Shaping a minibinder against a rhodanese domain

A phenylalanine sits at the end of a loop in the target, just after a proline and just before a strand. Around it are a histidine, an isoleucine and several acidic side chains, making a surface that is part greasy and part polar. The target is a rhodanese domain-containing protein from Oceanidesulfovibrio, or possibly one domain of it, and the binder is a 72-residue helical miniprotein.

Target sequence: MNEKTQQFVETMKKNAANLQAPDYYGEFGETLDKPSHQPDVERTPPRTLKPLLDDTVVIDVQESGSEKVKGAVSVNPKNYDWLIGQKQENHYVVVDDQPGESRAEVVAQHMISRNFPFVTILEGGISAWKDAGFATEAR

Starting binder: SEEEEEEDRKLEALLSRFEKFGPLLSKKRVQYRLVKYFEEFADKMSRKQMRRFIRIARRFMPEHEYLIALLQ

Predicted complex (target, then binder):
Amino acid sequence: MNEKTQQFVETMKKNAANLQAPDYYGEFGETLDKPSHQPDVERTPPRTLKPLLDDTVVIDVQESGSEKVKGAVSVNPKNYDWLIGQKQENHYVVVDDQPGESRAEVVAQHMISRNFPFVTILEGGISAWKDAGFATEAR
Amino acid sequence: SEEEEEEDRKLEALLSRFEKFGPLLSKKRVQYRLVKYFEEFADKMSRKQMRRFIRIARRFMPEHEYLIALLQ
């Protein structure tokens, strides 16, 4: 787990210990329909992500999978408490297991709306990562 | 001041991220973010940081040269 991901996890633990629900984050992100004119978030292919892993916070938004990209952090895709206080300048790649990366799209769009400019989605999700032969670990 | 040093550190990190990860994003998103960060940090940038920012802007916004010239 790279240093930026370690700091991300420490921030998540701090947020969980405080137990404050950021209603405006959850309400804002959860109550907004995805605008029909908003462009899809860019995809990063597995072979492009692989050499960048040491400088990327990989966000795992799977609900039920047993494996994640090695070094990824698993987050709750249904609320955004984990996003509070995170470094907006970091590079993030969101990883899904659903067809068309539909959950990752919702999460990535929310992050972009909170001024996280360097967010993309892993093309083909966890399945494409495994098909490319790249390492996973237990969730 | 600690606040000024933290903002300077954040700006340096942002500039580095544009250089490394900007090519992975659509041009439109990079351009929008560069404009937004200029608006936020323009009066806080050193001359060295401004020159670096302009270099990045020219890479990603070459069709907007007149706008870039106004930043100088």

Every complex here is a computed model, so every binding outcome is a prediction rather than a measurement. Mutations are always in the binder, and each mutant is compared with the parent sequence, meaning the best design up to that point.

For mutant F18S, predicted affinity goes down. A large aromatic side chain in helix 1 becomes small and polar, but neither version docks reliably, so contacts cannot explain the loss.

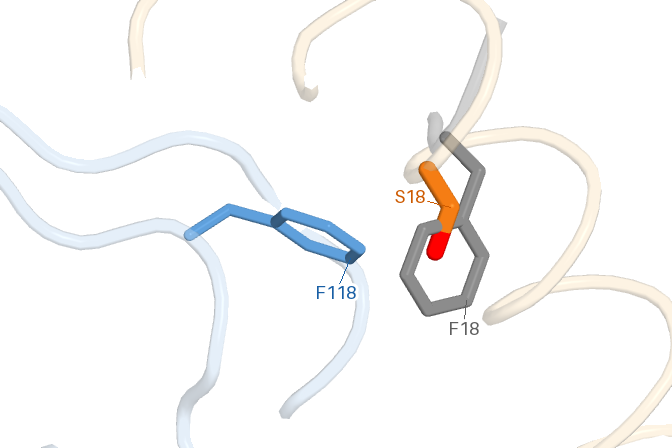
F18S near target F118, with the old side chain in gray, the new one in orange and the target in blue. These views use one predicted model apiece and draw its polar contacts as dashes; the text counts only contacts that most of the models share.

Engineered into the parent sequence, R17G greatly tightens predicted binding. The binder now settles into a defined position, with G17 of helix 1 just grazing target F118. Glycine has no side chain to offer, so the likely benefit is that removing a bulky arginine lets the helix approach. This mutant becomes the parent sequence.

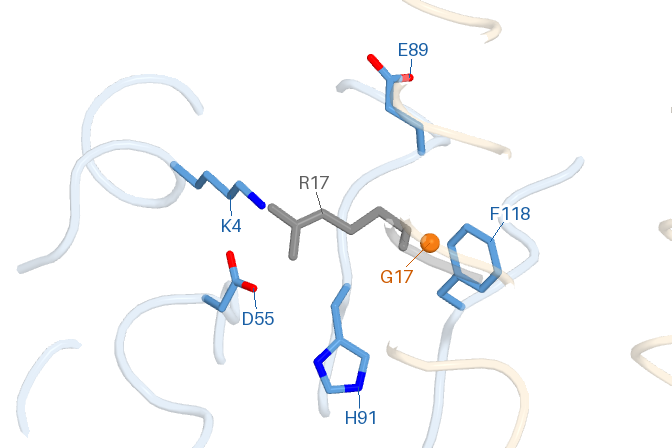
R17G with target K4, D55, E89, H91 and F118.

When K20L/F21M is modeled, the complex is strongly destabilized. In the parent's helix 1, K20 forms a salt bridge with target D55, while F21 rests against target D55, H91 and F118. Without the charge and the ring, no dependable binding mode remains, and either loss could be responsible.

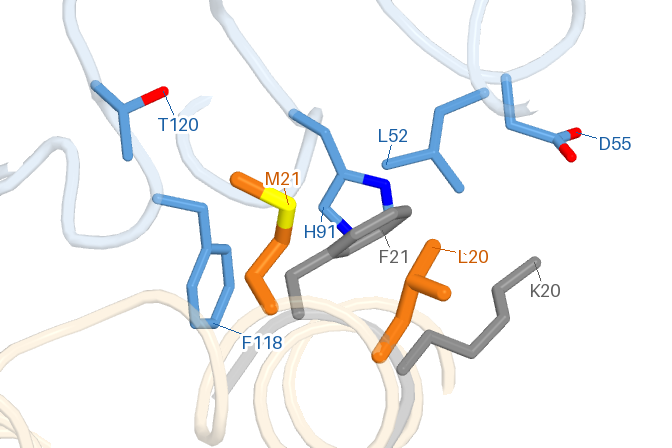
K20L/F21M with target L52, D55, H91, F118 and T120.

When E7N/A69S is introduced, the predicted complex is essentially no different. Position 7 in helix 1 and position 69 in helix 4 make no lasting contact with the target before or after. Neither mutation is kept.

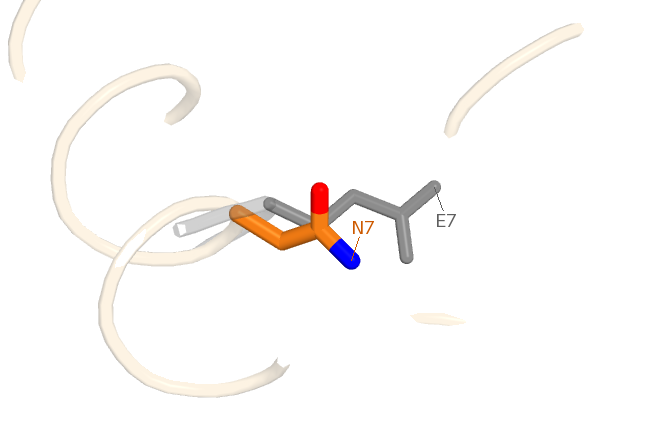
E7N, with no target residue close enough to draw.

The A13V/R29H variant is expected to bind far less tightly than the parent sequence, and it no longer docks convincingly. Binder A13 lies against target E89. R29, in helix 2, pairs with target E42, leans on I112 and hydrogen-bonds to the backbone of P117 and V119. A shorter, mostly neutral histidine probably cannot do all this, though valine may also crowd position 13.

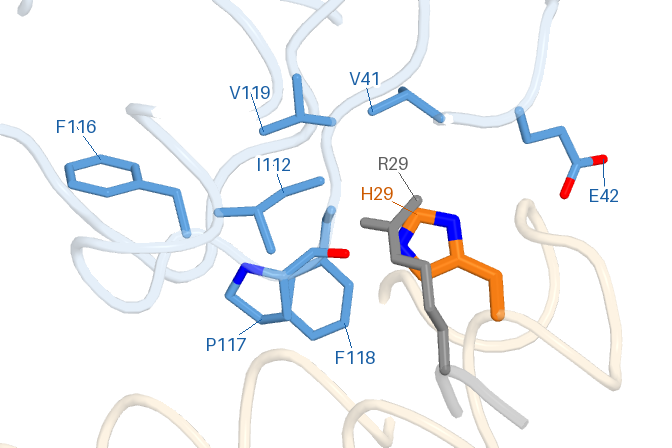
R29H with target E42, I112, P117, V119 and their neighbors.

For mutant K10R, predicted affinity stays flat. This helix 1 position keeps its hydrogen bond to target Q88 and adds a salt bridge with E89. Surface ion pairs often gain little because water competes for them, which may apply here. The parent sequence stays.

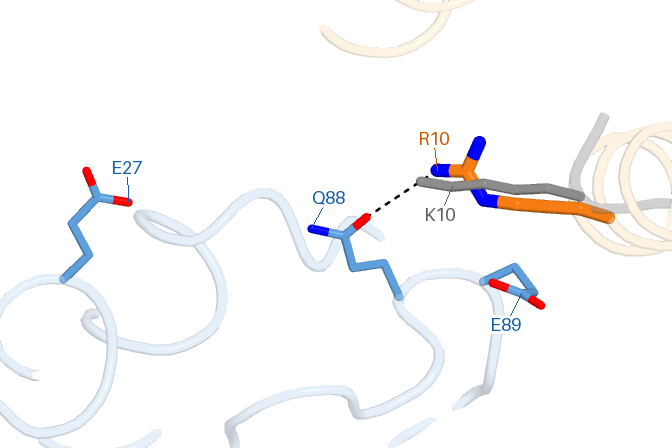
K10R with target E27, Q88 and E89.

Built into the parent sequence, K20M/S26D greatly loosens predicted binding. Methionine gives up the salt bridge to target D55. In the binder loop, aspartate keeps a backbone hydrogen bond to target E42 but replaces serine's side-chain bond with a repelling negative charge. Binder R29 also trades its contacts with target I112, P117 and V119 for a bond to the P39 backbone. Both mutations plausibly contribute.

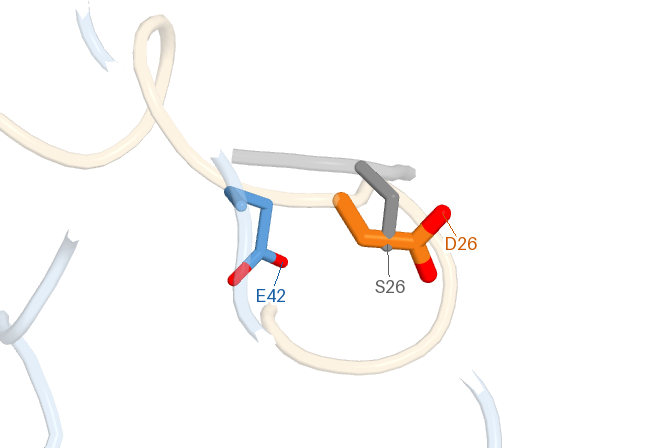
S26D beside target E42.

When F21L/R29K is modeled, the complex is severely destabilized and has no reliable arrangement. Both swaps look conservative, yet leucine lacks the flat ring that meets target H91 and F118, and lysine lacks arginine's broad array of hydrogen-bond donors. This pair alone cannot separate the two effects.

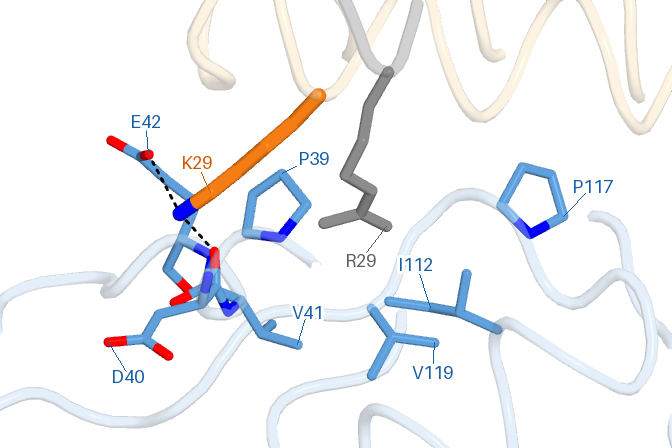
R29K with target P39, D40, V41, E42, I112, P117 and V119.

When F21A is introduced, the predicted complex is much weaker, and docking becomes uncertain. This single mutation shows that the parent sequence depends on F21, presumably because a methyl group cannot fill the space against target D55, H91 and F118.

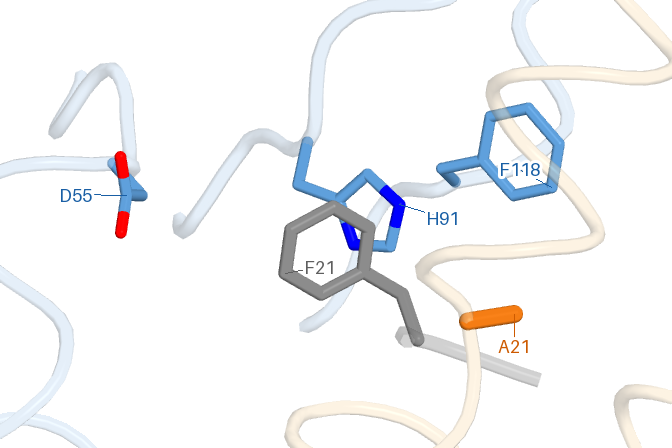
F21A with target D55, H91 and F118.

The L24R/R29K variant is predicted to bind far less tightly. Position 24, at the end of helix 1, only brushes the target in either form. K29 keeps the salt bridge to target E42 but loses arginine's packing and backbone bonds, suggesting that charge alone is not enough. The binder shifts, and new contacts with target M12 and N115 do not make up the loss, in which L24R may share.

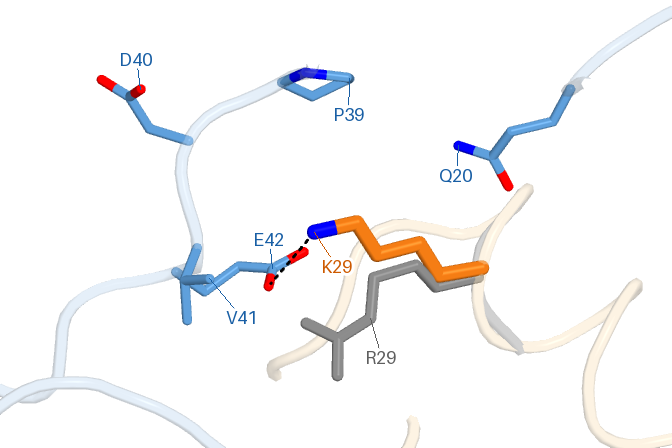
R29K with target Q20, P39, D40, V41 and E42, the old binder laid onto the new pose.

For mutant F18V/K20R, predicted affinity drops. Valine still touches target F118, though it has less surface to offer. Arginine still pairs with target D55 but comes near the positively charged K4 of the target, and binder K10 loses its bond to target Q88. Any of these could matter.

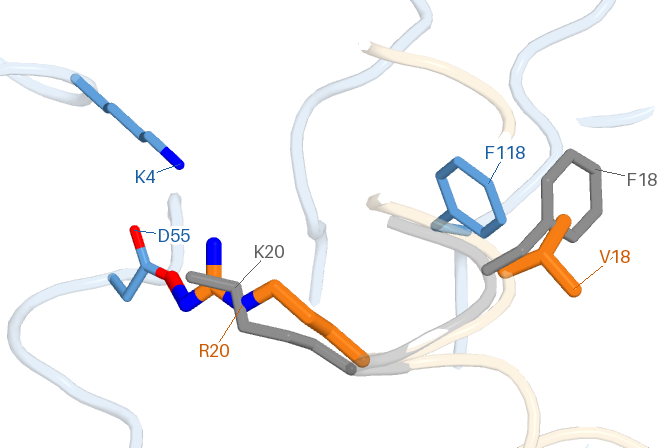
F18V/K20R with target K4, D55 and F118.

Placed in the parent sequence, L25V loosens predicted binding. This loop leucine sits snugly on target F118, whereas the shorter valine only skims it and its neighbors. Binder R29 also loses its packing against target E42 and its bond to the P117 backbone, so leucine may help seat the adjoining helix.

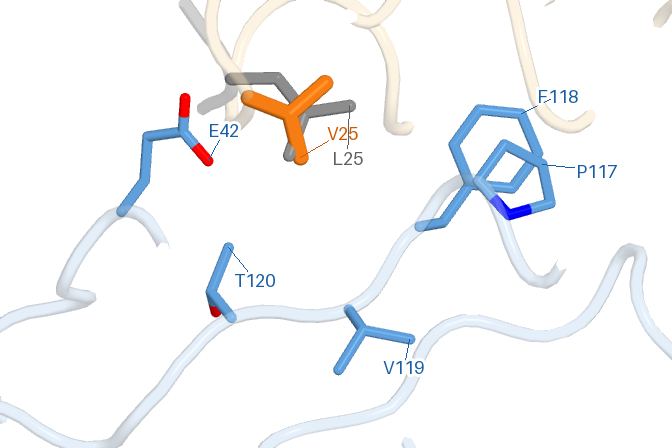
L25V with target E42, P117, F118, V119 and T120.

When F21L is modeled alone, the complex is greatly destabilized and loses its defined geometry. Hydrophobicity seems insufficient here: in this parent sequence, leucine cannot stand in for the ring against target D55, H91 and F118.

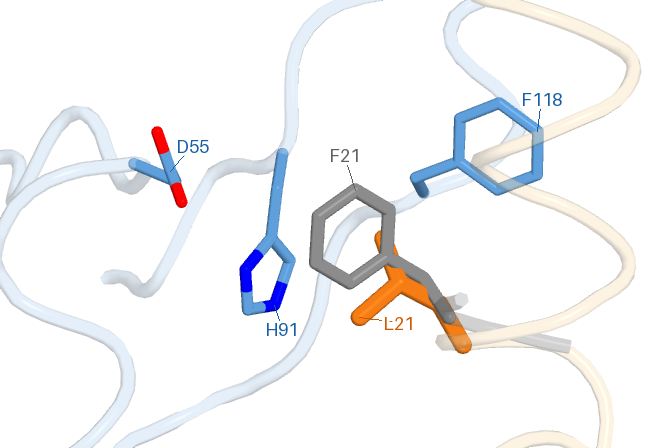
F21L with target D55, H91 and F118.

When F18L/F21L is introduced, the predicted complex is again far weaker, with no trustworthy placement. Both binder rings that touch target F118 are gone. Since F21L is so damaging by itself, this says little about F18L.

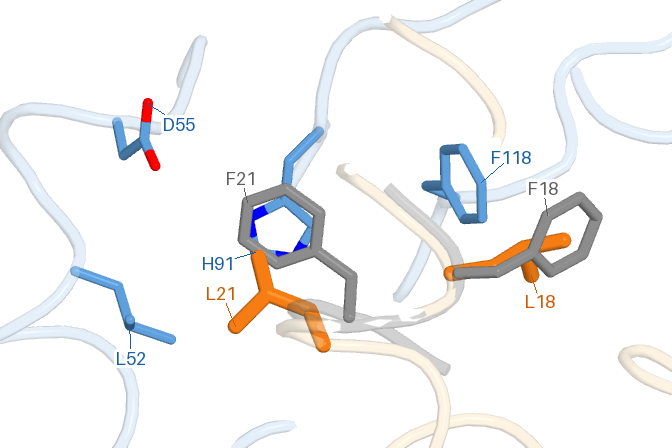
F18L/F21L laid onto the earlier design's pose, with target L52, D55, H91 and F118.

The K10R/R33F variant is expected to bind far more tightly. In helix 2, R33 hydrogen-bonds to target N115 and the I112 backbone and touches N115 and P117. Phenylalanine gives up those bonds and nestles against I112, N115, F116 and P117, a largely nonpolar patch suited to a ring. Binder K36 and Y37 gain contacts with target N115, while R10 engages target Q88 and E89. Because K10R alone changes little, R33F probably supplies most of the gain, though the two may cooperate. Both enter the parent sequence.

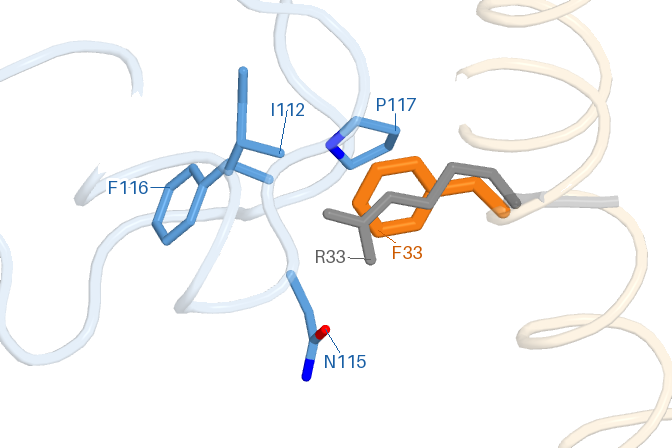
R33F with target I112, N115, F116 and P117.

For mutant F21K/L24F, predicted affinity is about level. K21 still lies against target H91, and F24 only grazes target E42. The binder shifts, losing the K20 salt bridge and an S26 hydrogen bond, while its L14 and L25 gain packing on target F118 and E42, respectively. Perhaps the F33 anchor makes the ring at 21 less necessary, or the new packing compensates. The pair is not carried forward.

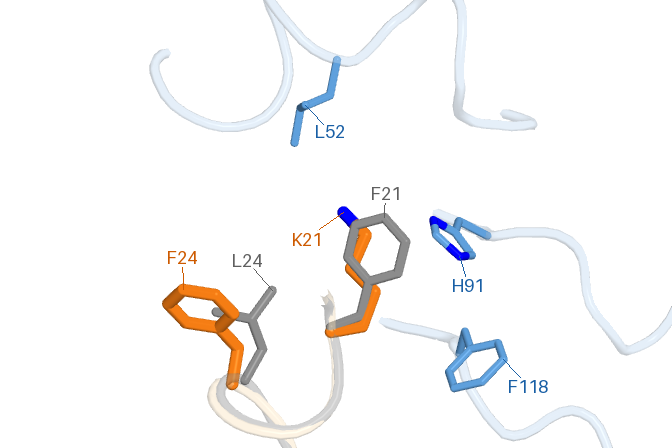
F21K/L24F with target L52, H91 and F118, the old binder laid onto the new pose.

Engineered into the parent sequence, R9I preserves predicted binding. Neither side chain at this helix 1 position holds a steady contact with the target, and the mutation is not kept.

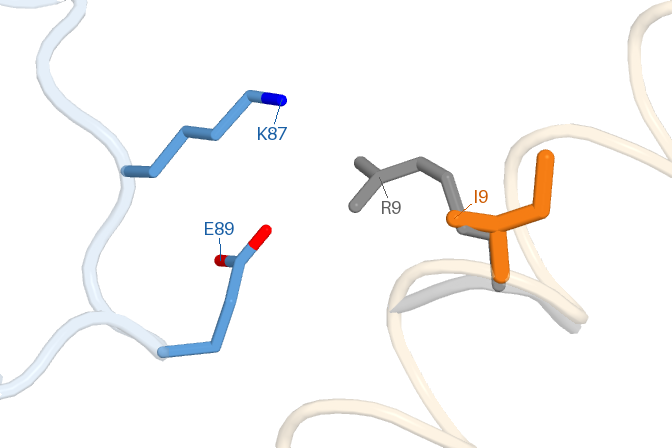
R9I with target K87 and E89.

The best design overall is K10R/R17G/R33F, which has a confidently modeled interface and is predicted to bind far better than the start.

Final binder: SEEEEEEDRRLEALLSGFEKFGPLLSKKRVQYFLVKYFEEFADKMSRKQMRRFIRIARRFMPEHEYLIALLQ

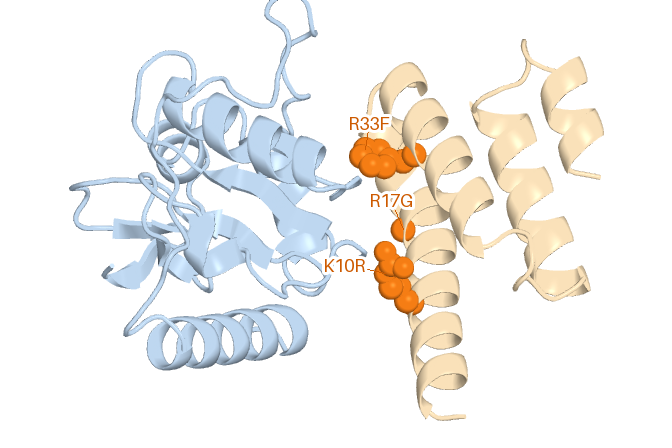
The final complex, with the target in pale blue, the binder in pale orange and the side chains that differ from the start as orange spheres.

The predictions favor a binder that covers the target's N115 to F118 loop with nonpolar side chains and adds polar contacts around it. That means glycine rather than arginine at binder position 17, leucine at 25 and probably phenylalanine at 18 against target F118, and phenylalanine at 33 against target I112, F116 and P117. Phenylalanine is also the safest choice at 21, beside target H91, although lysine is tolerated alongside L24F once K10R/R33F is present.

Among the polar contacts, the models favor arginine at 29, reaching both target E42 and the backbone of P117 and V119, with serine at 26 bonding to E42 and lysine at 20 facing D55. These three preferences are less certain because they rest on double mutants. Position 10 accepts lysine or arginine near target Q88 and E89, and the changes tried at 7, 9 and 69 make little difference. The things to avoid, by these predictions, are bulk at 17, a negative charge beside target E42, and smaller side chains at 18, 21, 25 or 29, even when the swap looks conservative.